# Redesigning an antibody against a bacterial mRNA interferase

The starting design is an antibody Fv that sits against several strands of a bacterial mRNA interferase and the loop at its N terminus.

Target sequence: MNLYSRGDVVLVDLSNGTPNSTSQFVSPAVVISSDTLNANLDTLIVCPIVDANGISESRIGATFLPQDVTGLGKNSIILSFQIRSIDRNRIIRRVGSLPALYMEQVQDGVSAALELH

Starting design: VH: QVQLVQSGAEVKKPGSSVKVSCKASGGTIYNYPLSWVRQAPGQGLEWMGGIFPLADYINYAQKFQGRVTITADESTSTAYMELSSLRSEDTAVYYCAREDEKVEALAFWGQGTLVTVSS VL: DIQMTQSPSSLSASVGDRVTITCRASQSIDNDLNWYQQKPGKAPKLLIYAADSLQSGVPSRFSGSGSGTDFTLTISSLQPEDFATYYCQQSYEPPLTFGQGTKVEIK

All structures and binding outcomes here come from computation, and none has been measured. Numbering runs sequentially along each chain. Antibody residues are marked VH or VL, and unmarked residues belong to the target.

VH Phe52, Leu54, Ala55 and Tyr57 cover a hydrophobic patch formed by target Leu11, Val26, Ile92 and Val95. VH Glu99 and VH Glu104 form salt bridges with Arg93, while VL meets Arg94 and the N-terminal loop. Each mutant is built on the incumbent, the best design so far, and compared with it.

## VH Glu99Tyr + VL Tyr92Phe + VL Glu93Gln

VH Glu99 pairs with Arg93, VL Tyr92 hydrogen-bonds to Arg94, and VL Glu93 grazes Arg94 and Gly96. What happens when both charges and that hydroxyl go?

The mutant ranks far lower and cannot be placed reliably on the target. Losing the Arg93 salt bridge is a plausible cause, though it is not tested alone.

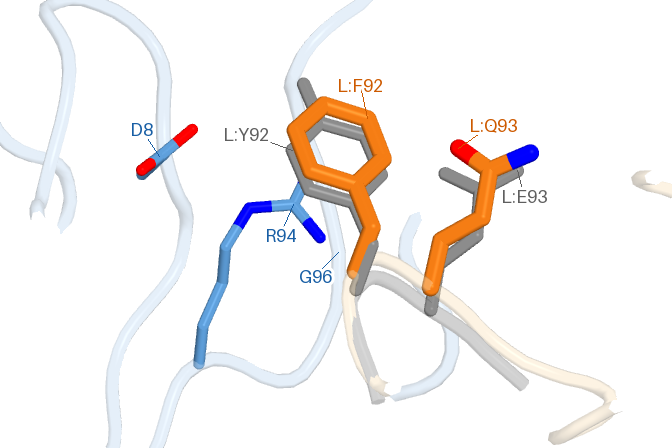
VL Tyr92Phe + VL Glu93Gln overlaid on the incumbent's pose, with old side chains gray, new ones orange, and target Asp8, Arg94 and Gly96 blue. Only one of the repeated predictions is pictured each time, with dashes for its possible hydrogen bonds; the text goes by what most predictions agree on, which may be fewer bonds.

## VH Asn31Lys + VH Leu54Ala + VH Glu101Arg + VL Tyr92Phe

VH Asn31 brushes Gln24, VH Leu54 rests on Gln24 and Val26, VH Glu101 has no steady partner, and VL Tyr92 holds Arg94. Does the site favor more positive charge and less bulk?

This mutant is superior by the score and becomes the incumbent. VH Arg101 gains a salt bridge to Asp13 and a hydrogen bond to the Asn89 backbone, which may outweigh the packing lost at VH 54. VL Phe92 keeps its packing and backbone bond with Arg94.

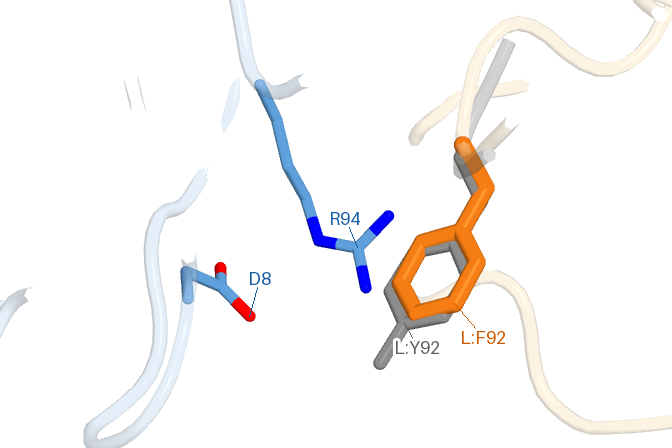
VL Tyr92Phe beside target Asp8 and Arg94.

## VL Asn31Ser + VL Glu93Lys

VL Asn31 hydrogen-bonds to the backbone of Met1 and Leu3, while VL Glu93 just reaches Arg94. How do a shorter side chain and a reversed charge fare?

The pair is expected to hurt greatly, and no dependable pose emerges. Serine may be too short to hold the loop, and lysine may repel Arg94.

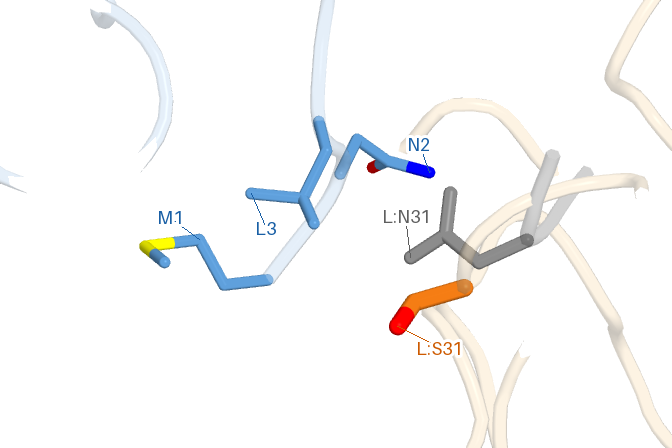
VL Asn31Ser with target Met1, Asn2 and Leu3.

## VL Asp30Leu + VL Tyr49Asn + VL Phe92Leu

VL Asp30 hydrogen-bonds to Ser5 near the like-charged Asp8, framework residue VL Tyr49 skims Asn2, and VL Phe92 lies against Arg94. What comes of replacing an acid and two rings?

The result ranks lower. VL Leu30 loses the Ser5 bond, and VL Asn31 stops packing against Asn2. VL Leu92 still meets Arg94, but perhaps suits arginine's flat end less well than a ring does.

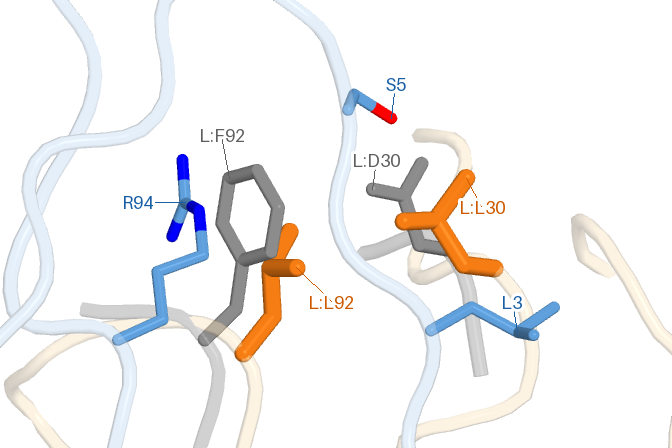
VL Phe92Leu + VL Asp30Leu near target Leu3, Ser5 and Arg94.

## VH Phe52Leu + VH Tyr57Arg + VH Glu104Arg + VL Asn31Ser

VH Phe52 and VH Tyr57 cover the hydrophobic patch, VH Glu104 bonds to Tyr4, Arg93 and the Arg94 backbone, and VL Asn31 holds the N terminus. How does the interface respond to changing them together?

By the score it is far inferior, with no credible pose. Arginine facing Arg93 is one suspect, and the repeated VL Asn31Ser is another.

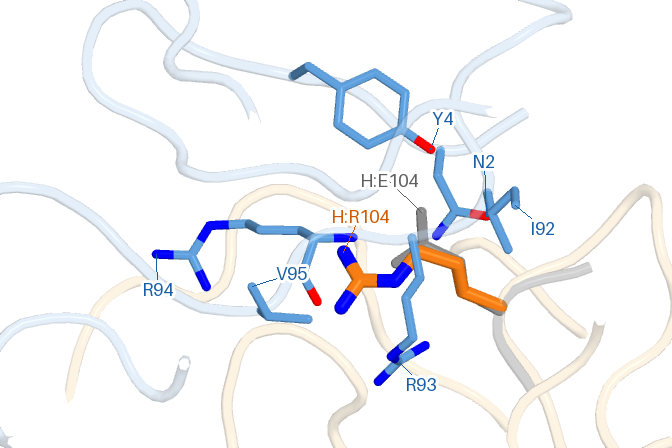
VH Glu104Arg overlaid on the incumbent's pose, near target Tyr4, Arg93 and Arg94.

## VH Tyr30His + VL Asp30Trp + VL Ala50Lys + VL Leu96Ile

VH Tyr30 makes no lasting contact, and VL Leu96 grazes Arg93. VL Asp30 bonds to Ser5, and VL Ala50 nestles against Met1 and Asn2. Do larger side chains suit this loop?

The mutant ranks much lower, and its placement is uncertain. Tryptophan or lysine may crowd the N terminus, although there are no reliable contacts to confirm it.

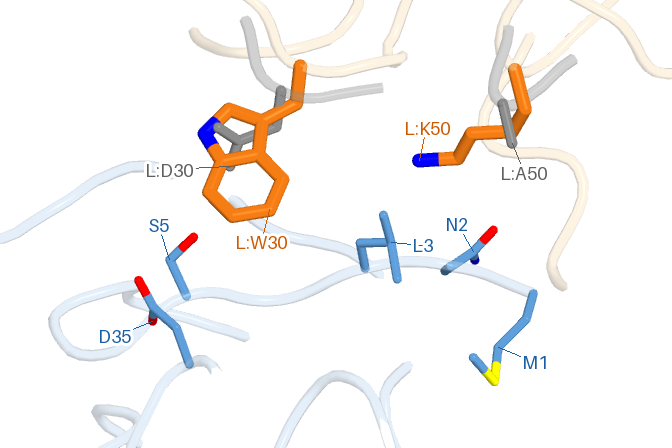
VL Asp30Trp + VL Ala50Lys with target Met1, Asn2, Leu3 and Ser5.

## VH Tyr30Ser + VL Asp30Gly + VL Glu93Ala + VL Pro94Tyr

VH Tyr30 lacks a partner, VL Asp30 bonds to Ser5, and VL Glu93 and VL Pro94 lightly touch Arg94 and Val95, respectively. What follows from trimming three side chains and enlarging the fourth?

The ranking is about level, so the incumbent stays. VL Tyr94 hydrogen-bonds to Arg93 and packs against it and Val95. Losses may offset this, including the Ser5 bond and the backbone bond from VL Phe92 to Arg94.

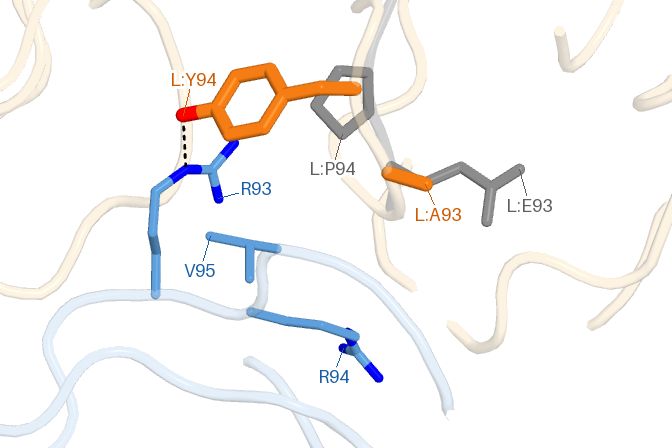
VL Pro94Tyr + VL Glu93Ala beside target Arg93, Arg94 and Val95.

## VH Asn59Thr + VH Lys102Tyr + VL Phe92Asp

VH Asn59 bonds to the Gly71 backbone, VH Lys102 bonds to Asn89, and VL Phe92 leans on Arg94. Does a set that offers Arg94 an acid come out ahead?

These substitutions are expected to hurt. VL Asp92 forms the salt bridge but gives up the packing, and VH Thr59 loses the Gly71 bond. VH Tyr102 bonds to the Asn89 backbone as VH Arg101 releases it. The losses apparently outweigh the gains.

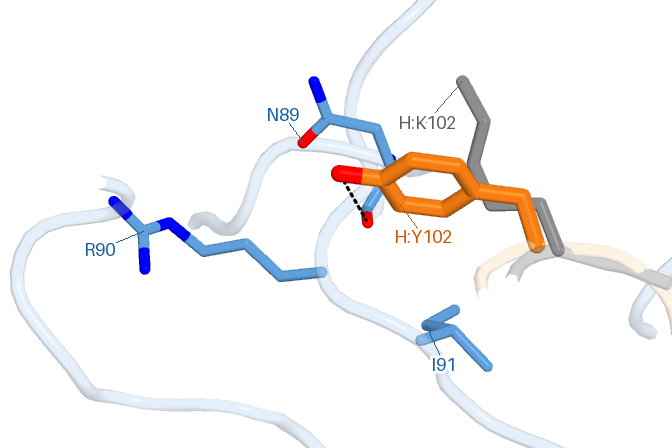
VH Lys102Tyr with target Asn89, Arg90 and Ile91.

## VH Val103Arg + VH Glu104Gln

VH Val103 has no stable contact, whereas VH Glu104 pairs with Arg93 and bonds to Tyr4 and the Arg94 backbone. What if the acid becomes an amide with an arginine next door?

The mutant ranks higher and is carried forward. VH Gln104 loses the salt bridge and Tyr4 bond but keeps the backbone bond and its packing against Asn2 and Arg93. VH Arg103 only brushes Asn2. The gain may be indirect, since VL Glu93 now pairs with Arg94 and VL Pro94 settles on Val95.

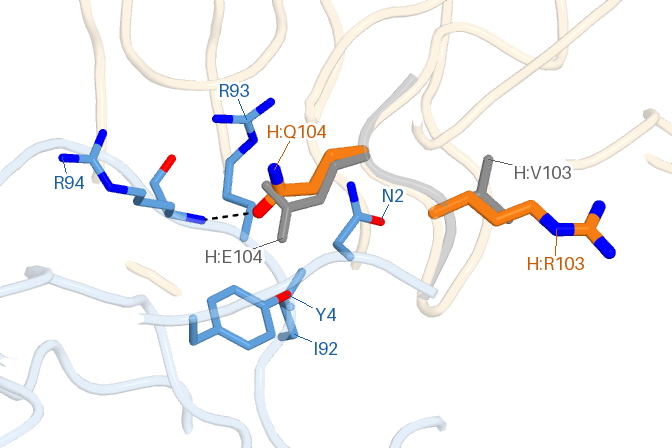
VH Glu104Gln + VH Val103Arg near target Asn2, Tyr4, Arg93 and Arg94.

## VH Pro33Gly + VH Tyr57Lys + VH Arg101Ser + VL Ser91Asn

VH Pro33 rests on Ile92 and Arg93, VH Tyr57 on Leu11, Leu72 and Val95, and VH Arg101 now on Pro19. VL Ser91 skims Arg93. Can smaller or more polar residues serve here?

The combination is far inferior by the score and yields no trustworthy pose. Stripping cover from the hydrophobic patch is a likely contributor.

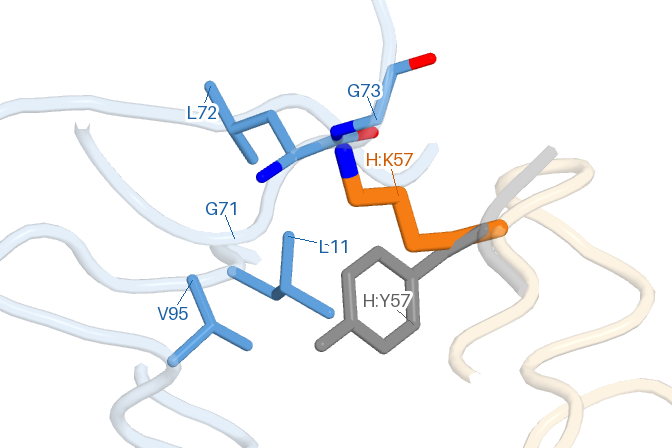
VH Tyr57Lys overlaid on the incumbent's pose, near target Leu11, Gly71, Leu72 and Val95.

## VH Phe52Tyr

VH Phe52 sits among Leu11, Val26 and Ile92. Does one added hydroxyl matter?

It is expected to hurt. Tyrosine touches the same residues, so the contacts do not explain the drop. Burying a polar group among hydrophobic ones may be the cost.

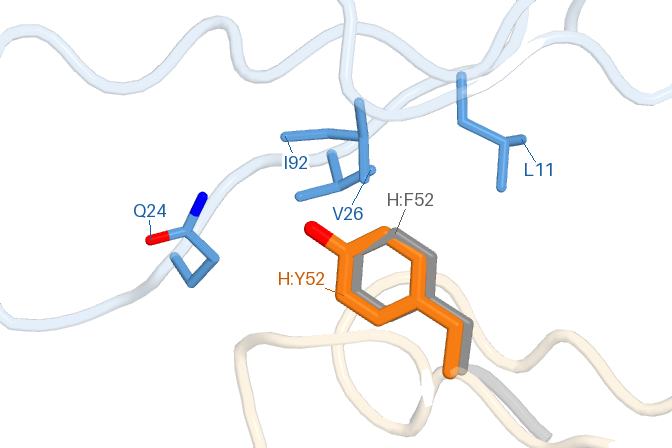
VH Phe52Tyr among target Leu11, Gln24, Val26 and Ile92.

## VL Asp30Arg

In the incumbent, VL Asp30 lies near Asp8 and no longer bonds to Ser5. What does reversing its charge do?

Arginine ranks higher and is kept. It forms a salt bridge with Asp8 and a hydrogen bond with Ser5. Turning repulsion into attraction probably outweighs its closeness to the positive Arg94.

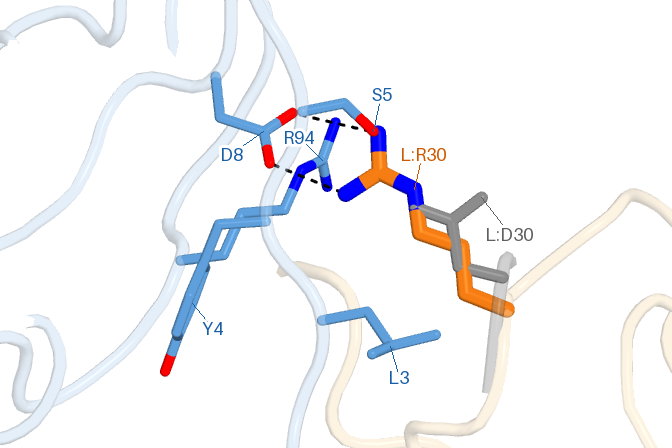
VL Asp30Arg with target Ser5, Asp8 and Arg94.

## VH Phe52Val + VH Lys102Asn + VL Glu93Asp

VH Phe52 contacts Leu11, Val26 and Ile92, VH Lys102 now only grazes Asn2, and VL Glu93 pairs with Arg94. How does shortening all three turn out?

The set is expected to help and gives the new incumbent. VH Val52 retains only Leu11, and VL Asp93 preserves the salt bridge. The benefit may come from VH Asn102 bonding to the backbone of Asn89 and Ile91, or from VH Lys31 newly pairing with Asp13.

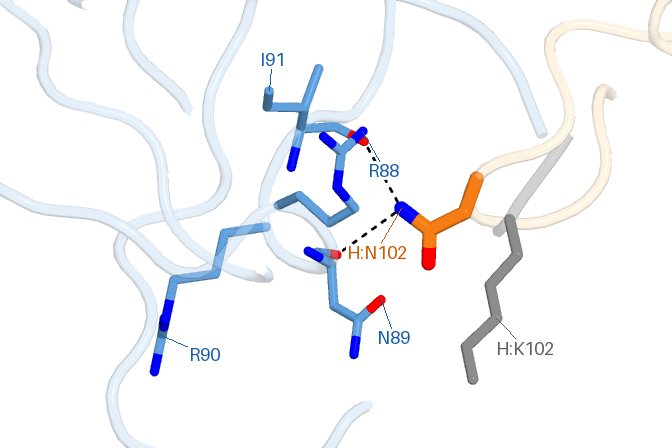
VH Lys102Asn beside target Arg88, Asn89 and Ile91.

## VH Pro33Phe + VL Asp52Ser + VL Pro94Phe

VH Pro33 lies against Ile92 and Arg93, VL Pro94 against Val95, and VL Asp52 has no steady partner. What happens when aromatic rings replace both prolines?

The mutant is superior by the score and takes over. Both rings pack against Arg93, and VL Phe94 also covers Val95. This may more than repay the lost VL Asp93 salt bridge and the lost bonds from VH Asn102's side chain to the target backbone.

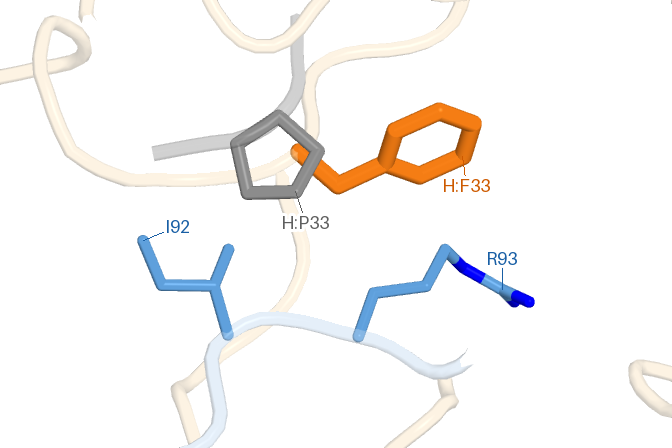
VH Pro33Phe with target Ile92 and Arg93.

## VH Glu99His + VL Phe94Pro

VH Glu99 pairs with Arg93, and VL Phe94 covers Arg93 and Val95. Can histidine and a restored proline do as well?

This mutant ranks lower. VH His99 scarcely reaches Ile92 and Arg93, and VL Pro94 meets Arg93 but not Val95. Either loss could be responsible.

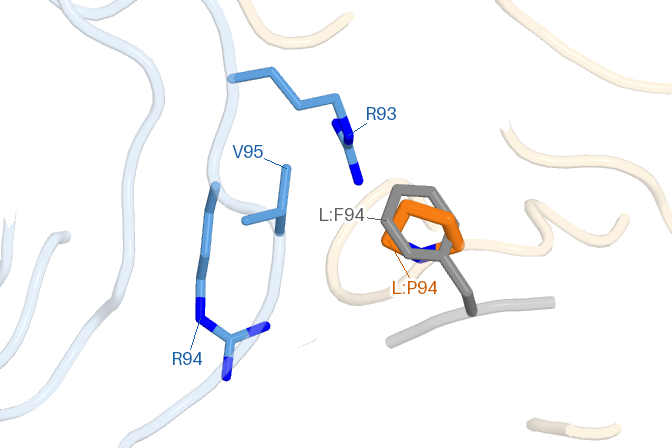
VL Phe94Pro beside target Arg93, Arg94 and Val95.

## The resulting design and what the target favors

The best design overall: VH: QVQLVQSGAEVKKPGSSVKVSCKASGGTIYKYFLSWVRQAPGQGLEWMGGIVPAADYINYAQKFQGRVTITADESTSTAYMELSSLRSEDTAVYYCAREDRNRQALAFWGQGTLVTVSS VL: DIQMTQSPSSLSASVGDRVTITCRASQSIRNDLNWYQQKPGKAPKLLIYAASSLQSGVPSRFSGSGSGTDFTLTISSLQPEDFATYYCQQSFDFPLTFGQGTKVEIK

It ranks far higher than the start, with a confidently predicted interface. VH carries Asn31Lys + Pro33Phe + Phe52Val + Leu54Ala + Glu101Arg + Lys102Asn + Val103Arg + Glu104Gln. VL carries Asp30Arg + Asp52Ser + Tyr92Phe + Glu93Asp + Pro94Phe.

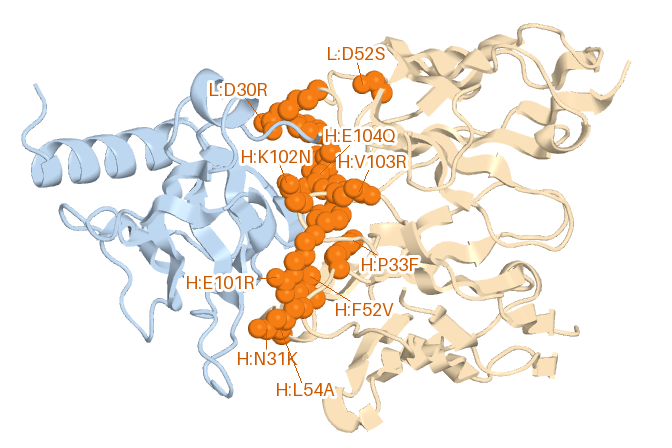
The final complex, with the target pale blue, the binder pale orange and side chains that differ from the start as orange spheres.

The predictions favor surrounding target Arg93 and Arg94 with aromatic rings at VH 33, VL 92 and VL 94, an acid at VH 99, and a hydrogen-bonding side chain at VH 104, where neutral glutamine suffices. They favor positive partners for the target's acids, with VL 30 facing Asp8 and VH 31 and VH 101 facing Asp13. Of these preferences, only arginine at VL 30 is tested alone.

The hydrophobic patch appears best served by a nonpolar residue at VH 52 and tyrosine at VH 57. Asparagine at VH 102 suits Arg88 and Asn89, while the N-terminal loop favors asparagine at VL 31 and a small residue at VL 50.

The predictions argue against tyrosine at VH 52. Less directly, because other substitutions accompany them, they disfavor removing the acid at VH 99 or the ring at VL 92, shortening VL Asn31, and placing a long positive side chain at VH 57, VH 104 or VL 50.